The target is the outer membrane lipoprotein Blc: MRAALLGALLLLAGCAGAPPADAPRTVPAVELGRYLGTWYEIARLPNRFQDGGGRACEAVTATYSPRDDGGIGVLNRCDDAGQTREAAGRAYSVPGSGDARLRVSFFWPFYGDYWVIGLDPGYRWAVVGAPDRRYLWVLARERRLAPAEWSRAIAIARSEGFAVERLRLTRQPD

The starting design is a 64-residue minibinder: DFEFDPDMEAEDLTDEDILDMFQFYFSIEDNMSTDLSEEELVKLFREHPEEMLESFKSFMKAIS

The site centers on a target loop rich in aromatic residues, running through F106, F107, W108, P109, F110 and Y111. Target F49 and Y135 offer further rings, and target R48, R55, R85, R90 and R134 supply positive charge. The binder meets this surface with three helices and their adjoining loops.

All structures and effects on binding described here are computed predictions, not laboratory measurements. Each candidate makes a few swaps in the current lead, the best design so far, and is compared with it.

## Candidate 1

L44K/E51I/I63V alters helices 2 and 3. Binder L44 rests on target F110 and E51 on target W108, while I63 touches target F49 and R55 and hydrogen-bonds through its backbone to target R85.

The candidate is predicted to bind far worse and is dropped. No reliable pose emerges. Placing a charged lysine beside an oily surface may be costly, but the swaps cannot be judged separately.

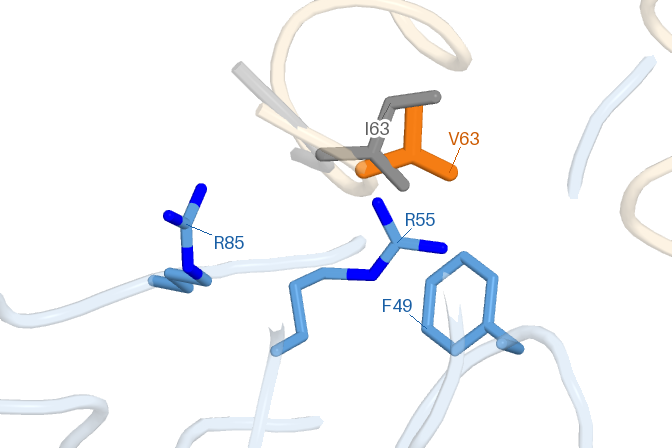
I63V laid onto the earlier pose, with the old side chain gray, the new one orange, and target F49, R55 and R85 blue. Dashes in these pictures mark polar contacts in a single prediction; the text follows the consensus of the predictions, so the two can differ.

## Candidate 2

In M52Y/S64I, the outgoing methionine lies against the target loop from F107 to F110, and the terminal serine's backbone bonds to target Q83 and R85.

The calculation strongly disfavors the pair and cannot place the binder with confidence. A rigid tyrosine may not fit where flexible methionine follows the loop's contour.

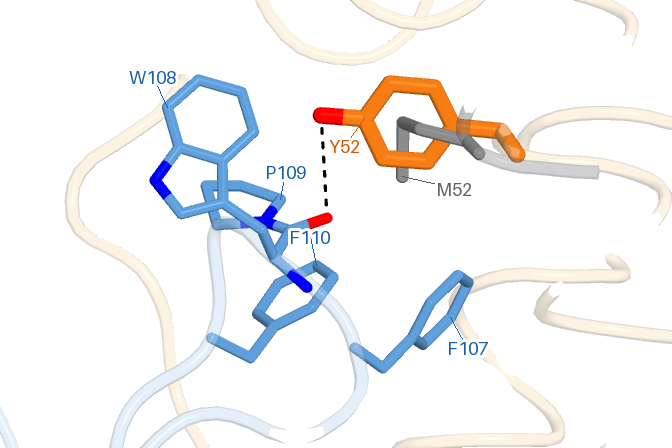
M52Y beside target F107, W108, P109 and F110.

## Candidate 3

N31D/D35M/E40D replaces N31, which leans on target Y135 and bonds to it through the backbone, along with two residues lacking steady target contacts.

Predicted binding is about unchanged, so the starting design remains the current lead. In a shifted pose, D31 forms a salt bridge with target R134 but sits near the like charge of target D132, and binder D30 loses hydrogen bonds. Gains and losses plausibly cancel.

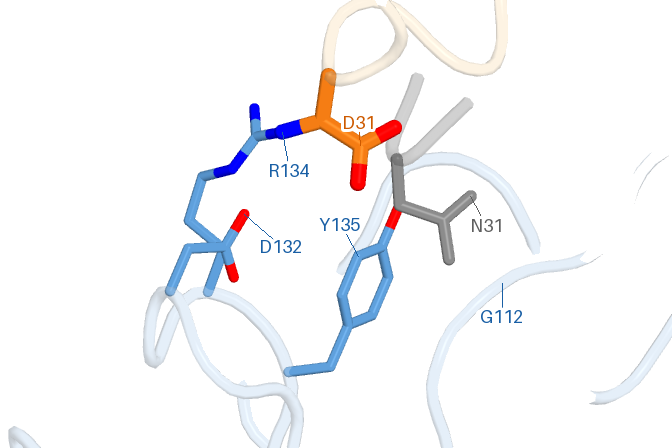
N31D among target G112, D132, R134 and Y135.

## Candidate 4

E40I/I63A changes a helix 2 glutamate with no steady partner and shortens the isoleucine lying on target F49 and R55.

The modelled interaction gets weaker, and neither swap is kept. I40 reaches target L5, but A63 offers only a backbone hydrogen bond to target R55, and binder L41 leaves target F110. Alanine is probably too small to cover the patch around target F49.

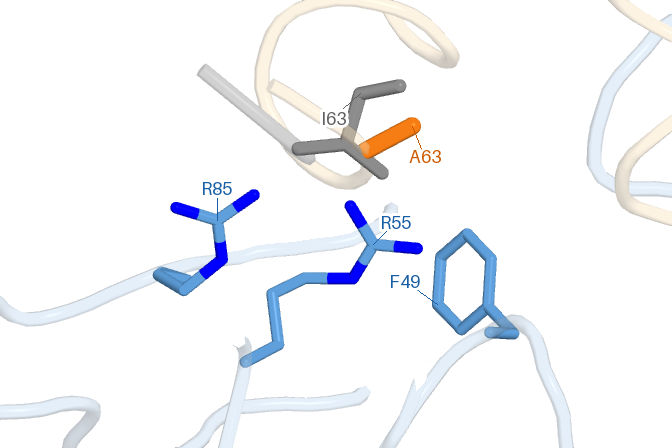
I63A near target F49, R55 and R85.

## Candidate 5

D30A/M52Q replaces two well-connected residues. D30 forms salt bridges with target R48 and R134 and a hydrogen bond with target Y135, while M52 lines the aromatic loop.

Predicted binding falls sharply, and no dependable pose remains. Removing the charge pairing and putting a polar amide against aromatic rings could both contribute.

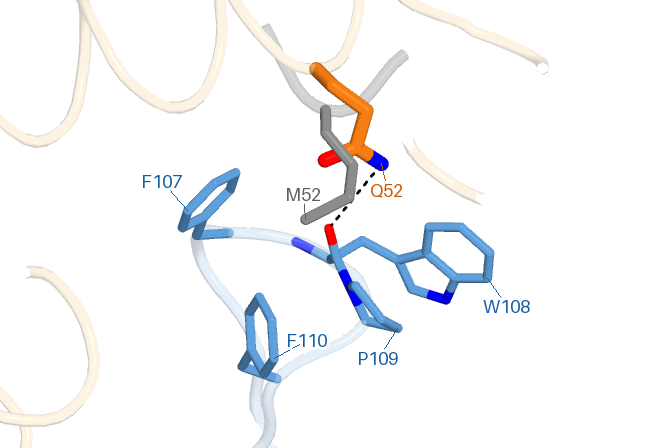
M52Q with target F107, W108, P109 and F110.

## Candidate 6

Next comes N31Q/S55E/S58N. N31 contacts target Y135, S55 touches target F107 and hydrogen-bonds to the backbone of target W108, and S58 has no steady partner.

The modelled interaction gets stronger, and all three swaps enter the current lead. As the pose shifts, E55 keeps the serine's contacts, packs against target W108 and adds a salt bridge to target R90. Q31 retains the asparagine's contacts, N58 stays free, and binder E29 meets target F49. Glutamate's reach and charge are a likely explanation, though its effect is not isolated.

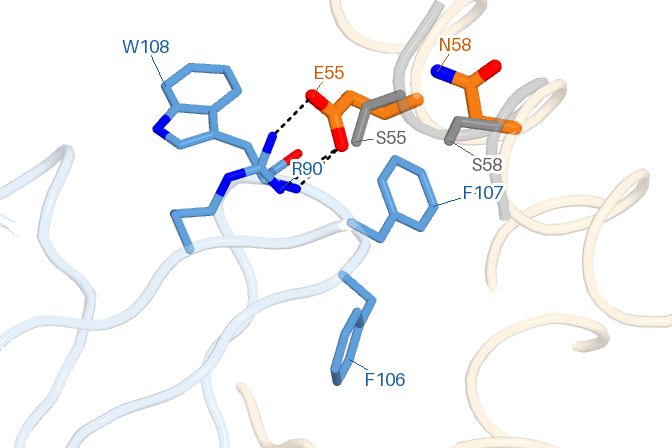
S55E and S58N with target R90, F106, F107 and W108.

## Candidate 7

F22I/S33T exchanges a helix 1 ring that touches target F107 and F110, plus a loop serine with no lasting contact.

This pair is favored by the calculation and is carried forward. I22 still touches target F110, T33 makes a backbone-to-backbone hydrogen bond with target Y111, and binder L36 reaches target L6. Threonine's branched side chain tends to suit an extended backbone, which may help the two chains pair.

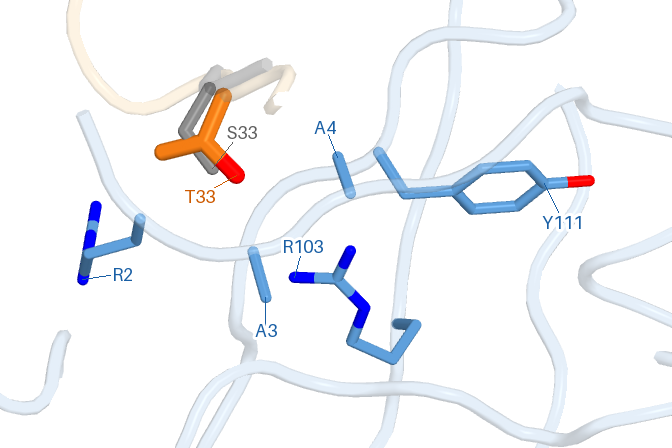
S33T with target R2, A3, A4, R103 and Y111.

## Candidate 8

T34I/L44K/F56T acts around the aromatic loop, where the outgoing residues touch target F110, P109 and F107, respectively.

The swaps are predicted to diminish binding greatly, leaving no trustworthy pose. Both candidates carrying L44K so far fare badly, consistent with a need for a nonpolar residue there, although losing the F56 ring could matter as much.

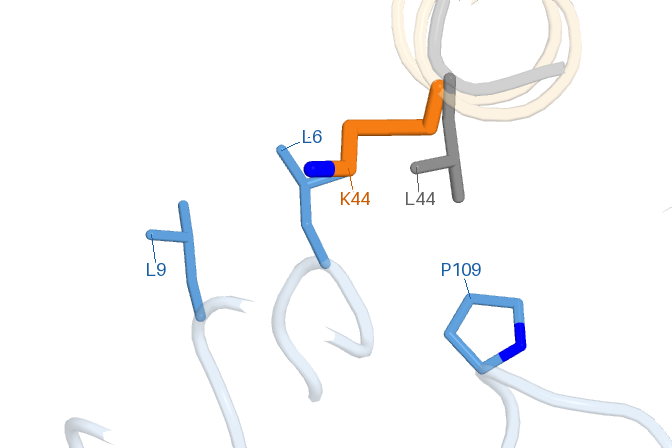
L44K laid onto the earlier pose, near target L6, L9 and P109.

## Candidate 9

Q31M/E55F/I63Y replaces the glutamine on target Y135, the glutamate paired with target R90, and the isoleucine on target F49 and R55.

The modelled interaction gets much weaker. The binder shifts, and M31 and F55 find nonpolar contacts but give up the hydrogen bonds and salt bridge. Y63 only grazes target R48. Added hydrophobic surface seems a poor substitute for those well-matched contacts.

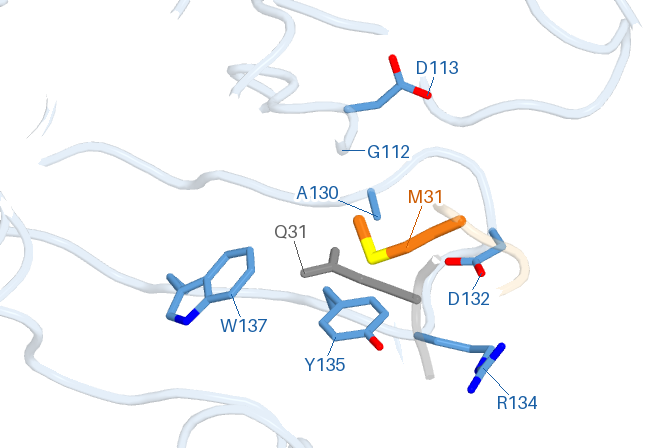
Q31M amid target G112, D113, Y135 and W137.

## Candidate 10

In Q23H/F26E/I63V, the old glutamine has no steady partner, F26 lies against target F110, and I63 covers target F49 and R55.

The combination is predicted to boost binding and becomes the current lead. E26 and V63 preserve their predecessors' contacts, and H23 remains free, so the swapped positions do not explain the gain. It may come from the binder's loop, where M32 gains target F106, and T34 and L36 engage target P109. I63V now looks an unlikely sole cause of candidate 1's result.

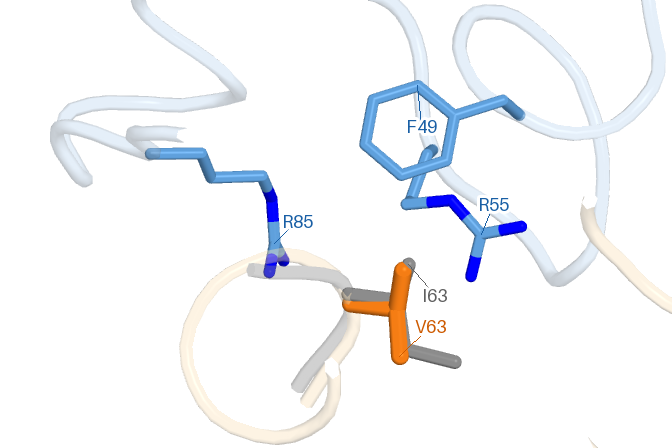
I63V against target F49, R55 and R85.

## Candidate 11

Y25I/E51Y/E55Q involves a tyrosine on target F107 and F110, a glutamate now touching target L5, and the glutamate bridging to target R90.

It is predicted to bind far worse than the current lead. I25 keeps the tyrosine's partners and Y51 bonds to the backbone of target W108, but Q55 loses that bond and the salt bridge. Helix 1 also sheds contacts as the pose moves. The result fits a role for negative charge at binder position 55.

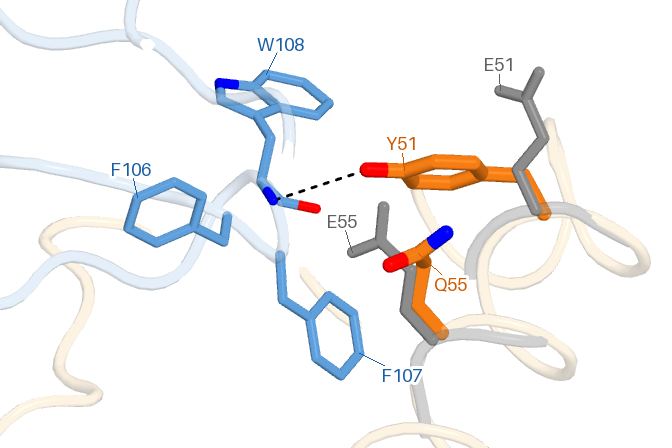
E55Q and E51Y near target F106, F107 and W108, with the old binder laid onto the new pose.

## Candidate 12

D30W/M32H/T33L rewrites the loop after helix 1. D30 pairs with target R48, M32 nestles among target F106, F110 and Y111, and T33 bonds to the backbone of that same tyrosine.

The calculation disfavors the change. In a shifted pose, W30 spreads over target N47, R48, R134 and Y135, but the salt bridge is gone. H32 disengages, and L33 trades backbone pairing for contact with target F110. The large ring apparently cannot repay those losses.

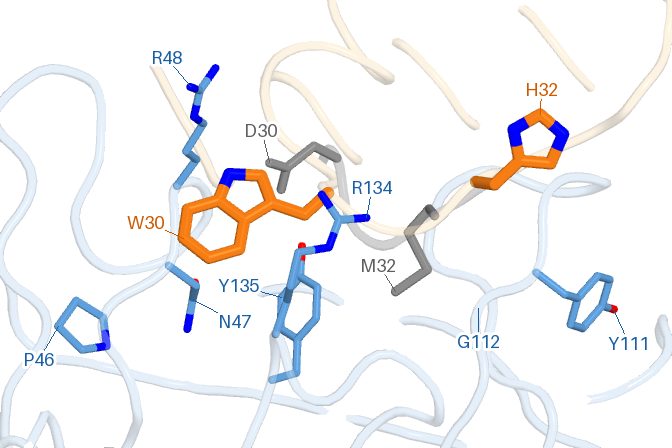
D30W and M32H with target N47, R48, Y111, R134 and Y135.

## Candidate 13

M32H/L41V/L44A repeats the methionine swap and trims two leucines: L41 on target P109 and F110, and L44 on target L12, W108 and P109.

Modelled binding is much weaker. H32 stays engaged this time and bonds to the backbone of target V104, but V41 retains only target P109 and A44 only target W108. Thinner packing from helix 2 is a plausible cause.

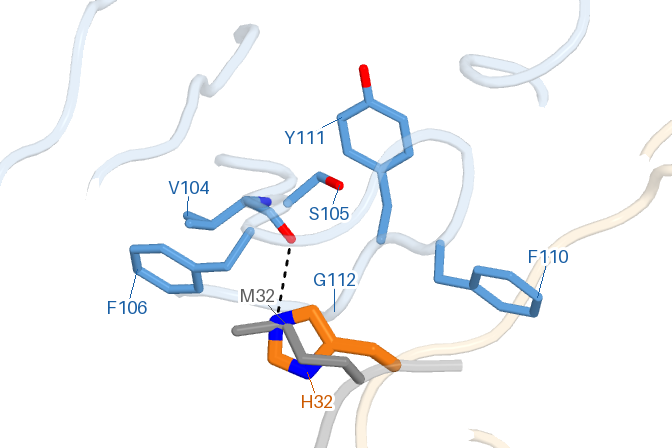
M32H beside target V104, F106, F110, Y111 and G112.

## Candidate 14

M32W/T33E enlarges the residue tucked among target F106, F110 and Y111 and puts a charge on its backbone-paired neighbor.

The pair is heavily disfavored by the calculation, with no convincing placement. Tryptophan may be too bulky here, and glutamate may support the loop's shape less well than threonine.

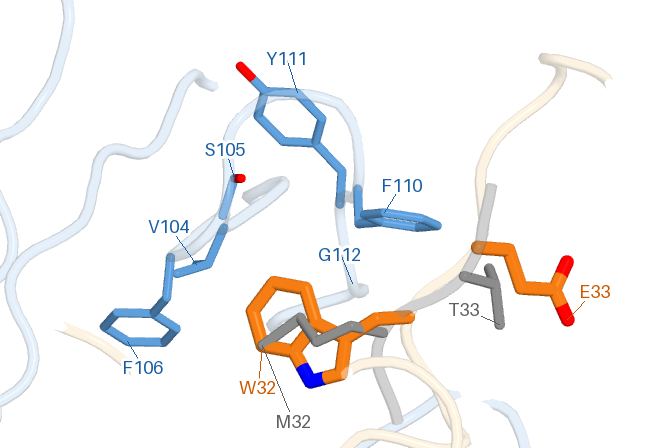
M32W and T33E near target V104, F106, F110 and Y111.

## Candidate 15

With E51S/M52I/S64K, the contacts in play are target L5 for E51, target F107 and W108 for M52, and target Q83 and R85 for the S64 backbone.

A large loss of binding is predicted. S51 has no steady partner, I52 loses target W108, and K64 holds only target R85. Branched isoleucine may lack methionine's reach, in keeping with the poor showing of the other candidates that replace M52.

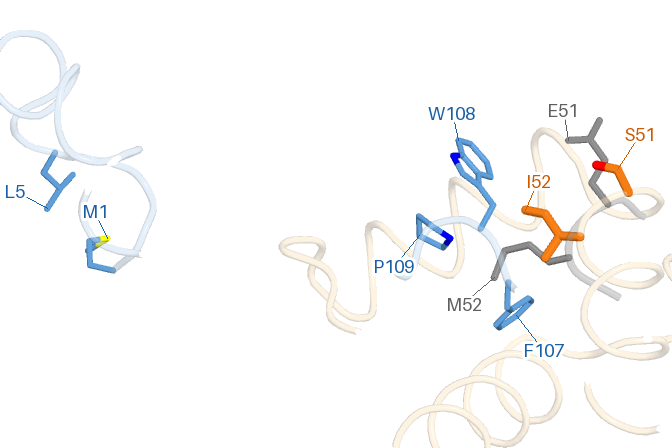
M52I and E51S with target L5, F107, W108 and P109.

## Candidate 16

Q31N/T33E/V63I restores two starting residues and repeats T33E. Q31 contacts target Y135 and now also the backbone of target D113, T33 pairs with target Y111, and V63 sits on target F49 and R55.

The candidate is predicted to bind far worse. E33 and I63 keep the existing contacts, while the shorter N31 misses target D113 and binder L44 loses target L12. These modest differences do not readily explain so large a drop.

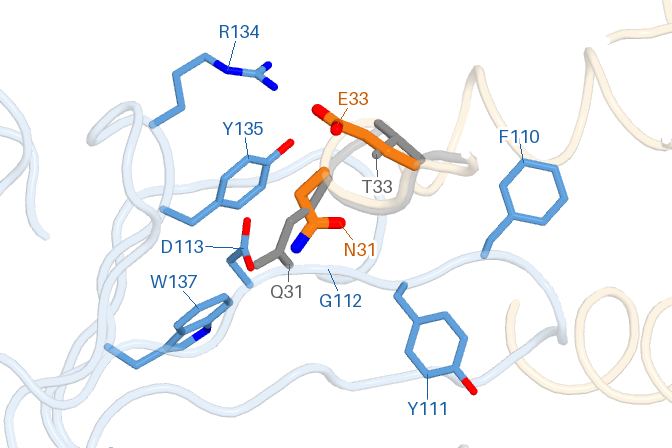
Q31N and T33E with target Y111, D113, R134 and Y135.

## Candidate 17

Q31V/F59W removes the glutamine bonded to target D113 and Y135 and enlarges the ring resting on target F49.

The modelled interaction weakens greatly. V31 still touches target Y135 but loses the hydrogen bonds, and W59 makes no lasting contact. Valine has no amide to offer, and tryptophan may not fit where phenylalanine does.

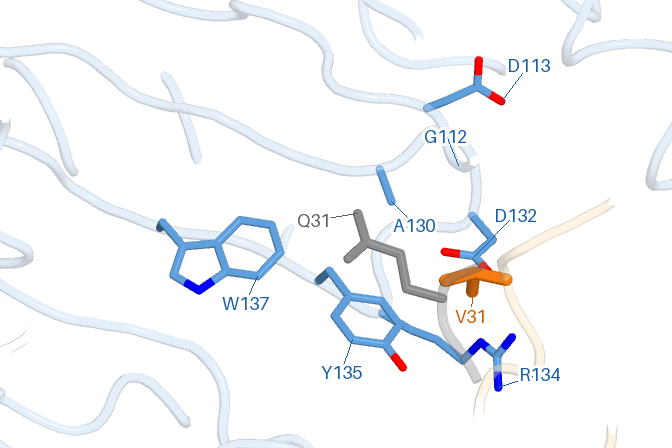
Q31V among target G112, D113, Y135 and W137.

## Candidate 18

Y25E/T34H/L44V changes residues flanking the aromatic loop. Y25 touches target F107 and F110, T34 touches target P109 and F110, and L44 meets target L12, W108 and P109.

The calculation rates this far below the current lead and yields no reliable pose. Stripping nonpolar cover from the loop is a likely cause, perhaps along with disturbing T34's hydrogen bond to the target backbone.

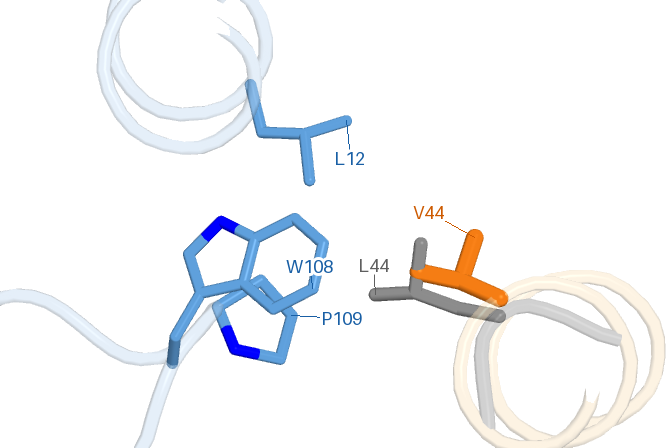
L44V laid onto the earlier pose, beside target L12, W108 and P109.

## Candidate 19

E29V/D30Y/E55Y replaces three acidic residues. E29 lies on target F49, while D30 and E55 form salt bridges with target R48 and R90, respectively.

These swaps are predicted to diminish binding severely, and the binder's position becomes uncertain. Tyrosine cannot form either salt bridge, which probably contributes.

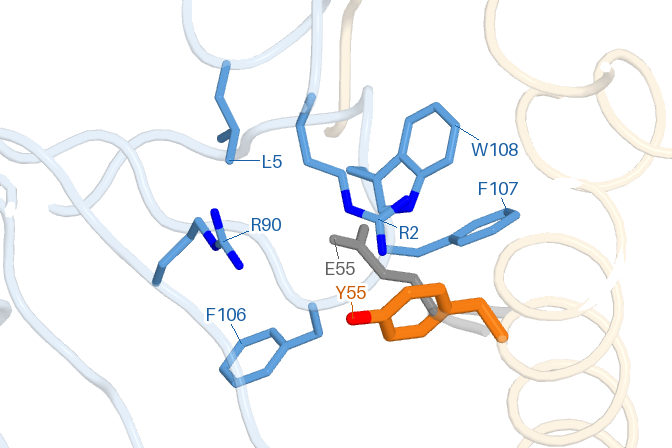
E55Y near target R90, F106, F107 and W108.

## The resulting design

The overall best is candidate 10, which carries F22I/Q23H/F26E/N31Q/S33T/S55E/S58N/I63V. It is predicted to bind far better than the starting design, with a confidently modelled interface.

Its sequence is: DFEFDPDMEAEDLTDEDILDMIHFYESIEDQMTTDLSEEELVKLFREHPEEMLEEFKNFMKAVS

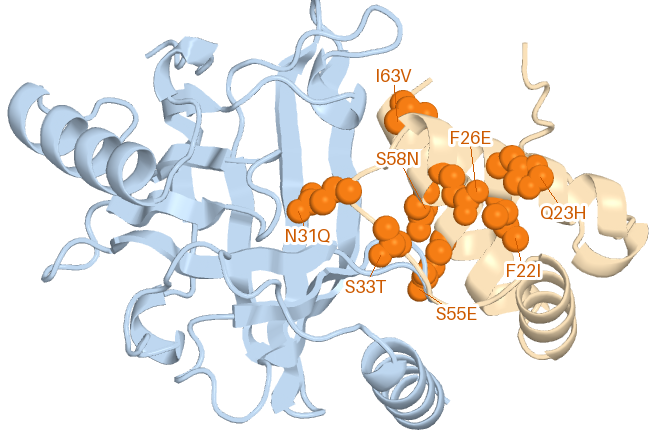
The final complex, with the target pale blue, the binder pale orange, and side chains that differ from the start as orange spheres.

## What this target wants

Because swaps always come in groups, preferences at single positions are inferences. The predictions favor nonpolar cover for the target's F106 to Y111 loop: aromatic rings at binder positions 25 and 56, flexible methionines at 32 and 52, and leucines at 41 and 44. Not every ring is needed, since binder positions 22 and 26 accept isoleucine and glutamate. Near target F49, the calculation favors phenylalanine at binder position 59 and valine or isoleucine at 63.

Around this core, the predictions favor well-placed polar groups. Binder D30 and E55 pair with target R48 and R90, binder Q31 reaches the backbone of target D113, and threonines at 33 and 34 bond to the backbone of the target loop.

Changes to avoid, according to the calculation, include removing those salt bridges, shortening or charging the helix 2 leucines, replacing either interface methionine, and putting alanine or tyrosine at binder position 63. Larger aromatic side chains are no shortcut, even against so aromatic a site.